The target is a ferritin-like diiron domain-containing protein from Synechococcus.

Target sequence: MTTTPNTEALAVASRPAQRRRPVPRALAADVLSHLQLHLQMELQASYDYFRLAVWFAERDLKGFAAFARQEALSEHQHACLVADHLIDRSQPVELATLQPNTDTWDSVEAATKFVFDNEVAVTASAQQIYSMAERAGDYITSVFLDGILQQQTDSEAQAAYMMSRVRLAGEDAAALLLIDQELSRGEDDRPRLAKDGDS

Starting nanobody, numbered sequentially along the chain: EVQLLESGGGLVQPGGSLRLSCAASGRLPDLAILAWFRQAPGKERELVSEISRRGDTNYADSVKGRFTISRDNSKNTLYLQMNSLKPEDTAVYYCNAKQLVGSRLVDYWGQGTLVTVSS

Folding the sequences together gives this model.
């Protein structure tokens, strides 16, 4: 007489979710592999921006620190979206070691260039995967990436604007503190000509 | 940092076979994608095949069914078995490793090995 009937069957049924759902269509192998790399890139970028926020806070630049923290949250959200896409497509999610960022930036300008260069790299990766998805006829992945790429247009433009403002300020502490104050108040948005209701 | 060295190229008749090897002499990160590219004279370098660490493979349409990519993770070695070779397969073949260094995607390249398919 068994003392734990069906316990072994329940343990077997608790296997990873890949076995629990029908999987009518898998991702193309290159799309899958490069989405895994992109997920890792987004997580690493989020971690890097957290370090950058610390770097700004240590220098009493609270507006810049808040900006970097918001960028860290944005990259984390992108990582969540990529992971969710993989999960929804019944694909594995592979996680790897994140590297602690130990960068020291020589100036606020160098720090803002770091953000801009990272955003460009994220965009380039997403664009490559978009091309792979299109070649594979995986339009669901293409639609998913449209959302990320649209956000990247705004992220790159905002980072470029920030870098331009900081370059104008140079090493003038008063000018940098003015920009920092604008960031603290949310008054740092790049200029836009199009407004809601212009249709 | 990884160094990549290709071998196995040479002259072969149409319909013949060759096996290319690429030895990696460094650490490959967990998510590194290994690939073969080729560059024919006067053309841009193009992807031939790639393989993930878990063994997921992708092939250019022009080589599907004729070429087989594989990797031996214990030896840090990438292979390309090329069967039913055609004159249009003539190119310098390059080993590639795509990996993250920090938050940046970086490509590492070998020196290339020449494959000539001629009657």
């Amino acid at each position: 007489m068994t003392t734990t009937p069906n316990t072994e069957a329940l343990a077997v049924a608790s296997r990873p979710a890949q076995r629990r759902r029908p999987v009518p269509r898998a991702l193309a192998a290159d799309v899958l592999s490069h989405l895994q790399l992109h997920l890792q890139m987004e997580l690493q970028a989020s971690y890097d921006y957290f370090r950058l926020a610390v770097w700004f806070a240590e220098r009493d630049l609270k507006g810049f620190a808040a900006f970097a923290r918001q960028e860290a949250l944005s990259e984390h959200q992108h990582a969540c979206l990529v992971a969710d896409h993989l999960i929804d497509r019944s694909q594995p999610v592979e996680l790897a070691t994140l590297q602690p960022n130990t960068d020291t930036w020589d100036s606020v300008e160098a720090a803002t260039k770091f953000v801009f260069d990272n955003e460009v790299a994220v965009t380039a990766s997403a664009q490559q995967i978009y091309s792979m998805a299109e070649r594979a006829g995986d339009y669901i992945t293409s639609v998913f990436l449209d959302g990320i790429l649209q956000q990247q247009t705004d992220s790159e433009a905002q980072a470029a604007y920030m870098m331009s403002r900081v370059r104008l300020a140079g090493e003038d502490a008063a000018a940098l503190l003015l920009i920092d104050q604008e960031l603290s108040r949310g008054e740092d948005d790049r200029p836009r000509l199009a407004k809601d209701g212009d249709s | 940092e990884v160094q990549l060295l290709e071998s196995g190229g040479g002259l072969v008749q149409p319909g013949g076979s060759l096996r290319l090897s690429c030895a990696a002499s460094g650490r490959l990160p967990d998510l590194a994608i290994l690939a073969w590219f080729r560059q024919a004279p006067g053309k841009e370098r193009e992807l031939v095949s790639e393989i993930s660490r878990r063994g997921d493979t992708n092939y250019a349409d022009s080589v599907k069914g004729r070429f087989t990519i594989s990797r031996d993770n214990s030896k840090n070695t990438l292979y390309l078995q090329m069967n039913s070779l055609k004159p249009e397969d003539t190119a310098v073949y390059y080993c590639n490793a795509k990996q993250l260094v920090g938050s940046r995607l970086v490509d590492y390249w070998g020196q290339g090995t020449l494959v000539t398919v001629s009657s």

Every structure and every shift in binding here comes from computation, with nothing measured.

## Step 1: position 58

We begin in the binder's CDR2 with N58D, which underperforms the starting design in silico by a wide margin. Asn58 rests against the target's Asp30, and an aspartate there puts two negative charges side by side. Repulsion is the likely cost, despite new hydrogen bonds elsewhere. The starting design remains the incumbent, our best so far.

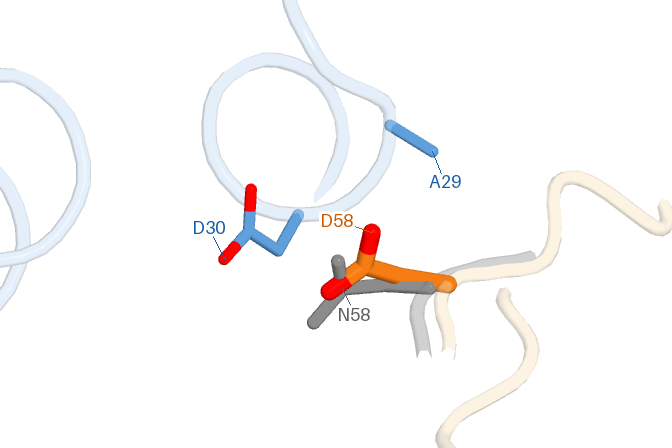
N58D beside target Ala29 and Asp30, with the old side chain gray, the new one orange and target residues blue. Throughout, dashed lines are the polar contacts of just the one model drawn; only those that persist from model to model count as bonds in the text.

## Step 2: positions 53 and 57

Two CDR2 substitutions, R53H and T57A, together outperform the incumbent in silico, and both carry forward. Arg53 only grazes the target's Glu94, whereas histidine settles against it. Position 57 brushes target Ala29 before and after. The closer fit at Glu94 may help, but we cannot divide the credit.

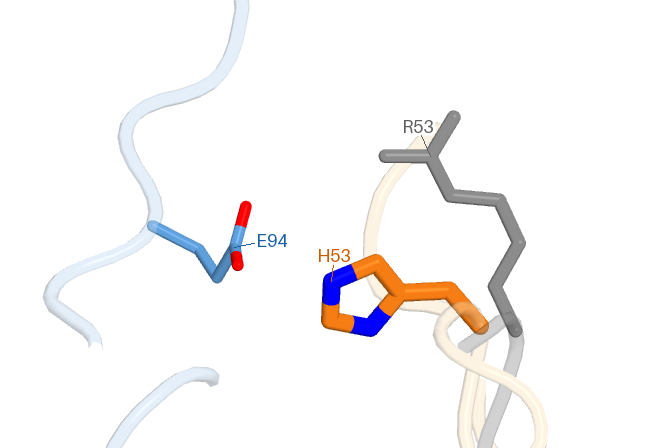
R53H with target Glu94.

## Step 3: positions 56 and 100

Next come D56I in CDR2 and L100T in CDR3, a pair that badly underperforms in silico. Position 56 stays at the fringe, near target Ala29 and Leu32. Leu100 covers target Leu37, Gln40 and Met41, while the shorter, more polar threonine reaches only Met41. Binder Arg54 also leaves target Pro92. Lost hydrophobic packing is a plausible cause, and both substitutions are dropped.

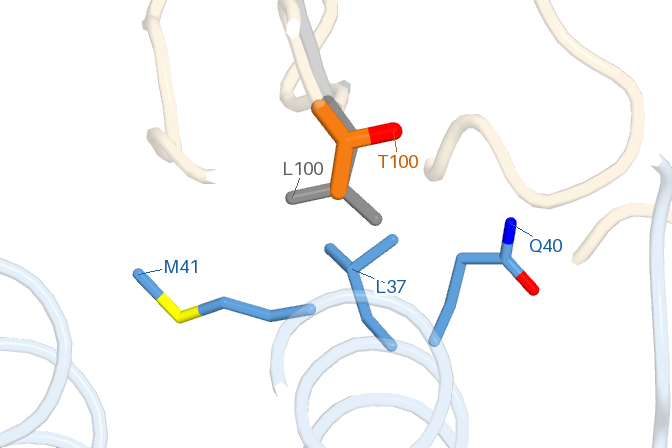
L100T with target Leu37, Gln40 and Met41.

## Step 4: positions 31 and 98

With L31V in CDR1 and K98R in CDR3, the design underperforms in silico. Leu31 bridges the target's helical Leu37 and Gln40 and its loop residues Glu94 and Ala96; valine keeps only the helix. Lys98 lies against target His34 and Leu37, and arginine trades His34 for a hydrogen bond to Gln128. Either loss could matter, and the incumbent stands.

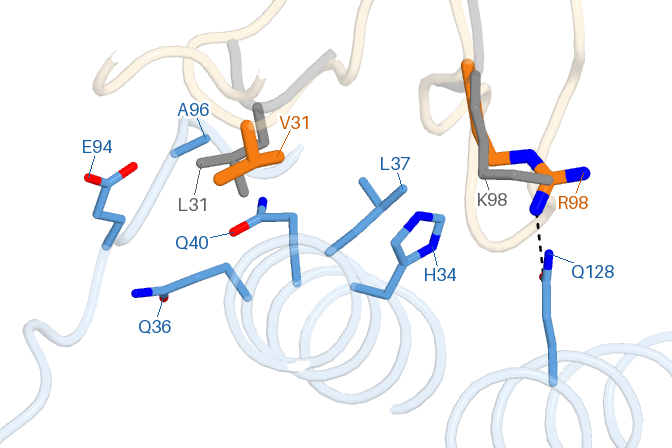
L31V and K98R with target His34, Leu37, Gln40, Glu94, Ala96 and Gln128.

## Step 5: positions 31 and 98 again

L31R with K98L underperforms in silico, and heavily. Arg31 holds the target's loop, forming a salt bridge with Glu94, but releases Leu37 and Gln40. Leu98 keeps target Leu37 and loses His34. Binder His53 switches from packing against Glu94 to hydrogen bonding with it. The new polar contacts apparently cannot repay the lost packing, and neither substitution stays.

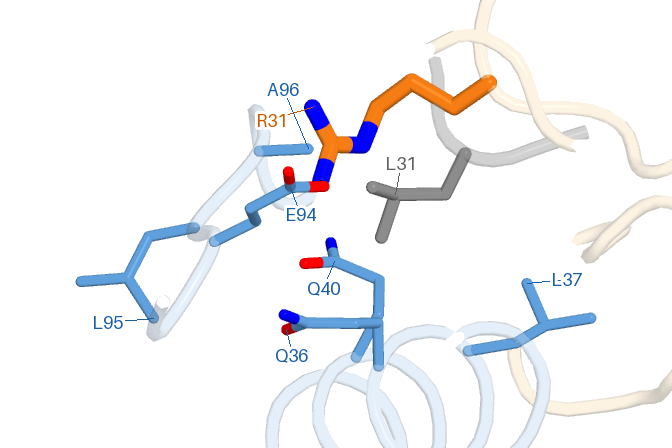
L31R with target Leu37, Gln40, Glu94 and Ala96.

## Step 6: position 58

Back in CDR2, N58S outperforms the incumbent in silico and takes its place. Where asparagine presses on the target's Asp30, serine only skims Asp30 and Ala29. So less contact can be better. Together with the aspartate result, this suggests that a small, uncharged side chain suits this acidic spot.

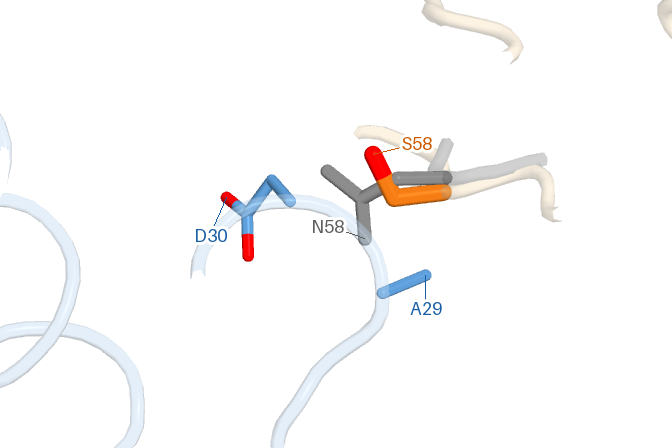
N58S with target Ala29 and Asp30.

## Step 7: positions 53 and 98

H53R restores the original CDR2 arginine, and K98Y changes CDR3. In silico, the combination outperforms the incumbent, so we keep both. Arg53 gives up histidine's contact with target Glu94 and finds no stable partner. Tyr98 retains lysine's packing against target His34 and Leu37 and adds a hydrogen bond to Gln128, as suits a broad ring with a polar tip. Meanwhile, binder Leu100 leaves target Leu37, and binder Ser103 leaves target Gln44. Tyrosine is the likelier contributor, though this step does not isolate it.

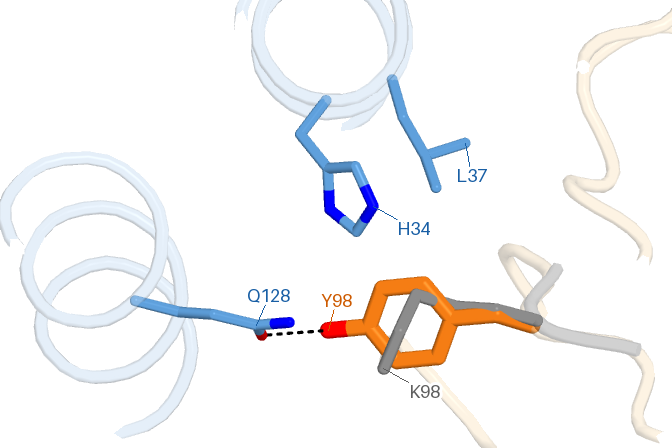
K98Y with target His34, Leu37 and Gln128.

## Step 8: position 31

On its own, L31V underperforms in silico and is set aside. In this incumbent, Leu31 touches target Gln40, Glu94 and Ala96. Valine keeps Gln40 and picks up Leu37, but loses both loop residues. Being one carbon shorter, it seems unable to span helix and loop.

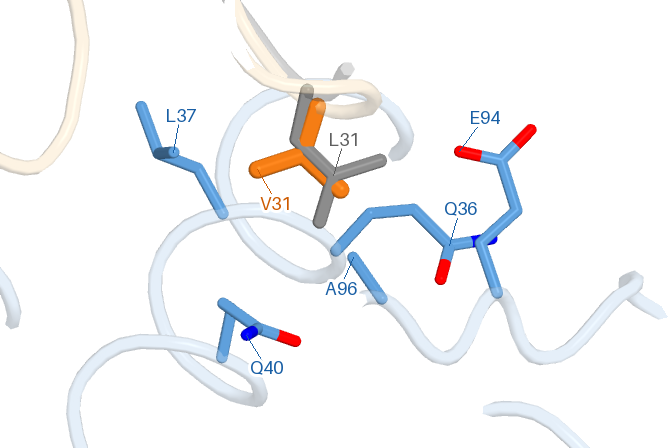
L31V with target Leu37, Gln40, Glu94 and Ala96.

## Step 9: positions 52 and 104

Pairing S52R in CDR2 with R104K in CDR3 gives a design that underperforms in silico. Ser52 hardly meets target Ser33; arginine leans on it and forms a salt bridge with Glu94. Arg104 lies against target Asp117 and Asn118, hydrogen bonding to the latter, while lysine keeps only Asp117. The charge survives, so the shape and bonding of arginine's guanidinium group may be what is missed. We keep neither.

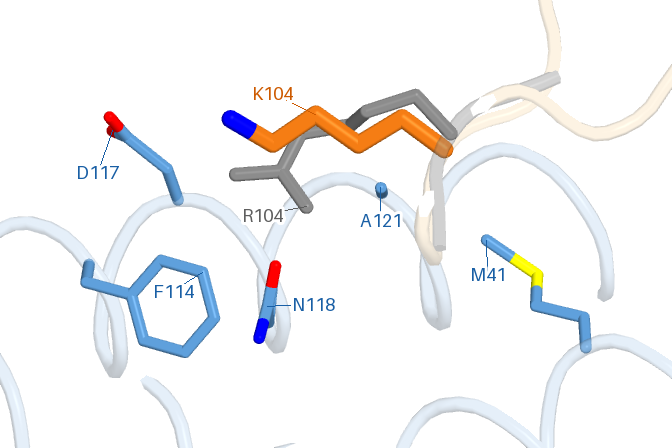
R104K with target Asp117 and Asn118.

## Step 10: positions 57 and 104

The incumbent also holds against A57Y in CDR2 plus R104Y in CDR3, which underperform in silico. Tyr57, like alanine, merely brushes target Ala29. Tyr104 keeps contact with target Asp117 and Asn118 and adds Ala121, but lacks the hydrogen bond to Asn118 and the positive charge. Wider coverage may be a poor exchange on this polar patch.

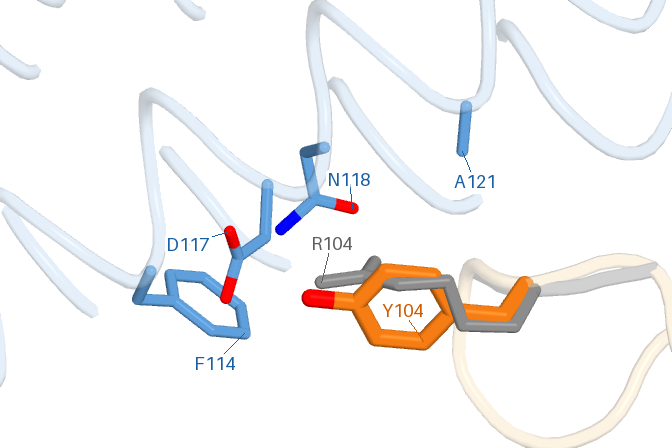
R104Y with target Asp117, Asn118 and Ala121.

## Step 11: position 98

Y98G, in CDR3, underperforms in silico and is discarded. Glycine loses target His34 and Gln128 and is scarcely in reach of Leu37. Binder Ser58, Leu100 and Ser103 each gain a contact, evidently without making up the difference. This single substitution supports a real contribution from the tyrosine side chain.

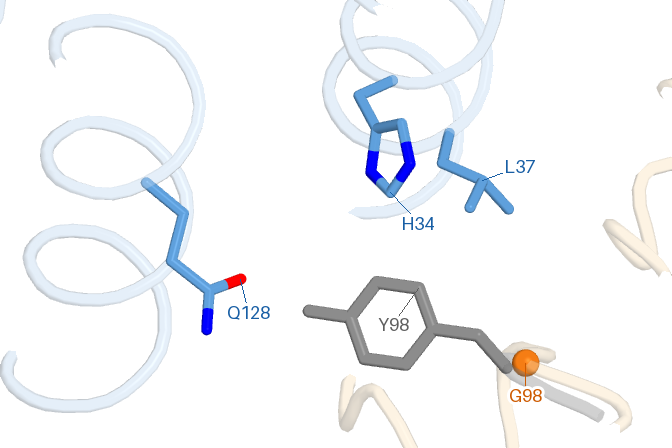
Y98G with target His34, Leu37 and Gln128.

## Step 12: position 33

In CDR1 we try I33D, and the design underperforms sharply in silico. The binder's Ile33 nestles against target Ser33, His34 and Leu37. Aspartate hydrogen bonds to Ser33 and still meets Leu37, but loses His34. Burying a charge beside a leucine probably costs more than that bond returns, so isoleucine stays.

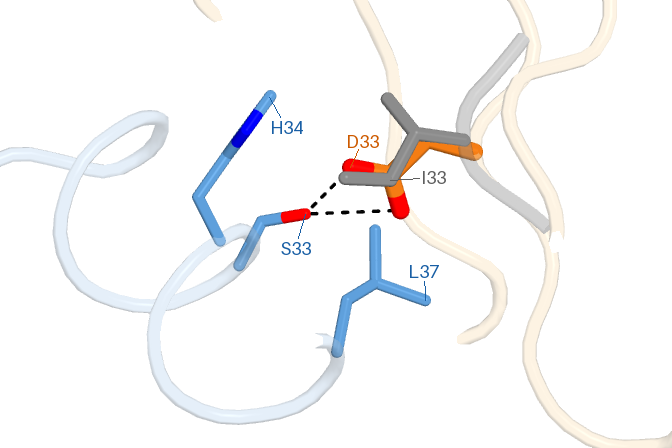
I33D with target Ser33, His34 and Leu37.

## Step 13: positions 31 and 105

L31V in CDR1, now joined by L105T in CDR3, underperforms in silico, leaving the incumbent unchanged. Valine again loses target Glu94 and Ala96, holding only Gln40. Leu105 covers target Leu37 and Met41, whereas threonine keeps just Met41, and binder Leu100 regains Leu37. Since L31V alone already underperforms, we cannot say what threonine costs.

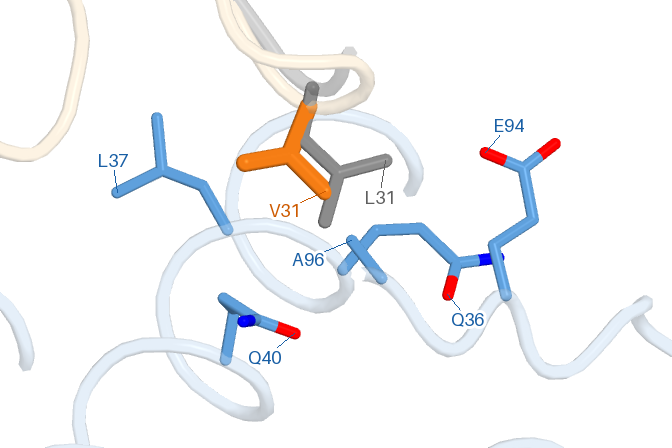
L31V with target Leu37, Gln40, Glu94 and Ala96.

## Step 14: positions 31 and 56

Combining L31N in CDR1 with D56R in CDR2 underperforms in silico, and neither is retained. Asn31, like valine, sits on target Leu37 and Gln40 and lets go of Glu94 and Ala96. Position 56 goes from marginal to busy: arginine meets target Ala29 and Leu32, hydrogen bonds to Ser33 and forms a salt bridge with Glu94. Binder Arg54, however, loses target Pro92. A looser hold on the target's loop may outweigh those gains.

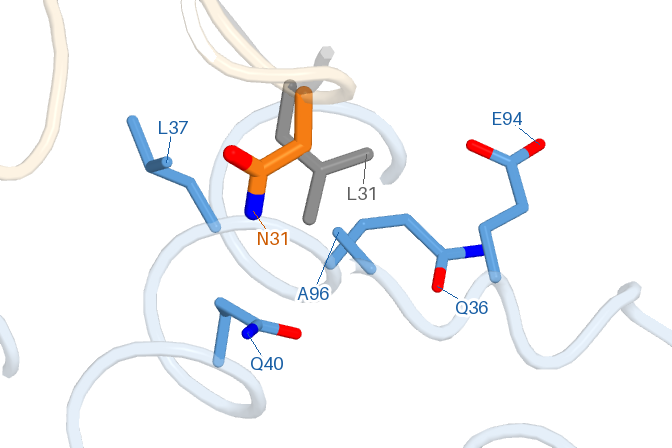
L31N with target Leu37, Gln40, Glu94 and Ala96.

## Step 15: positions 52 and 103

S52I in CDR2 and S103N in CDR3 together underperform in silico by a large margin and are dropped. Ile52 turns a glancing contact with target Ser33 into packing. Ser103 hydrogen bonds to target Asp48 and Asn118, but asparagine engages only Asn118. Binder Arg104 stops packing against that residue, and binder Arg54 loses target Pro92. The larger amide may crowd this polar network, though isoleucine could share the blame.

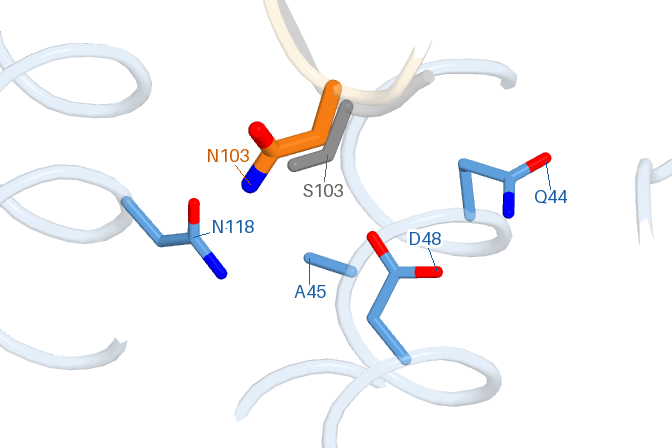
S103N with target Asp48 and Asn118.

## Step 16: position 104

R104N, alone in CDR3, underperforms in silico, so arginine remains. The shorter, neutral asparagine loses the packing and hydrogen bond at target Asn118 and only grazes Asp117 and Ala121. Lysine, tyrosine and asparagine all lack that bond, which suggests that arginine's reach and hydrogen-bonding tip matter together.

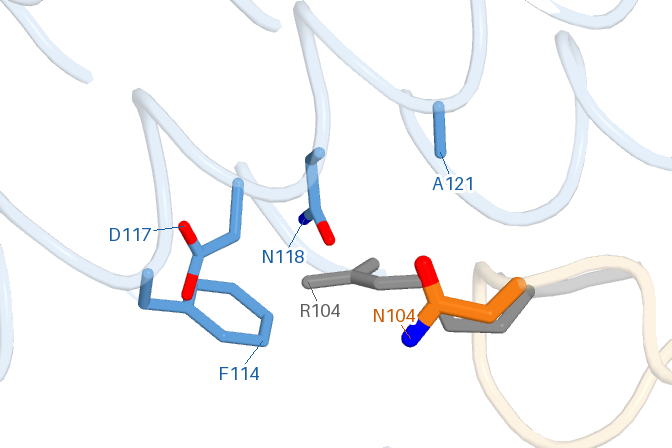
R104N with target Asp117, Asn118 and Ala121.

## Step 17: position 98

With Y98P in CDR3, the design greatly underperforms in silico, and tyrosine stays. Proline makes no lasting contact with the target, giving up His34, Leu37 and Gln128, and binder Arg104 stops packing against target Asn118. The loss exceeds glycine's, perhaps because proline also constrains the backbone at the base of CDR3.

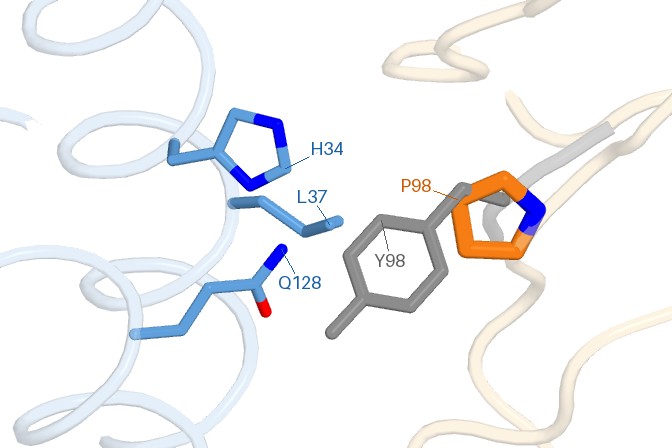
Y98P with target His34, Leu37 and Gln128.

## What the target asks of a binder

The best design comes from step 7 and differs from the start by T57A, N58S and K98Y. It far outperforms the starting nanobody in silico, with a confidently predicted interface.

Final sequence: EVQLLESGGGLVQPGGSLRLSCAASGRLPDLAILAWFRQAPGKERELVSEISRRGDASYADSVKGRFTISRDNSKNTLYLQMNSLKPEDTAVYYCNAYQLVGSRLVDYWGQGTLVTVSS

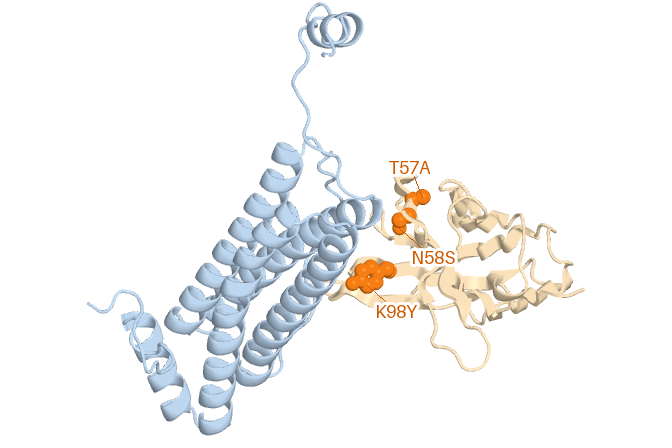
The final complex, with the target pale blue, the binder pale orange and side chains that differ from the start as orange spheres.

The predictions favor hydrophobic cover for the target's helical face around His34, Leu37 and Met41. Binder Ile33 and Tyr98 meet the first two, with tyrosine also bonding to Gln128. Leu100 and Leu105 cover Met41, though both were changed only in paired substitutions. Position 31 favors leucine, long enough to link target Gln40 with Glu94 and Ala96.

Around that core, the predictions favor well-placed polar groups: a small serine at 103 bonding to target Asp48 and Asn118, arginine at 104 against Asp117 and Asn118, and a small, neutral residue at 58. Binder Glu50 bonds to target His34, and binder Arg54 pairs with target Glu94, but neither was varied.

They disfavor an acid beside target Asp30 or at binder position 33, a shorter side chain at 31, and glycine or proline at 98. Extra salt bridges to target Glu94 never rescue a design that gives up contacts elsewhere.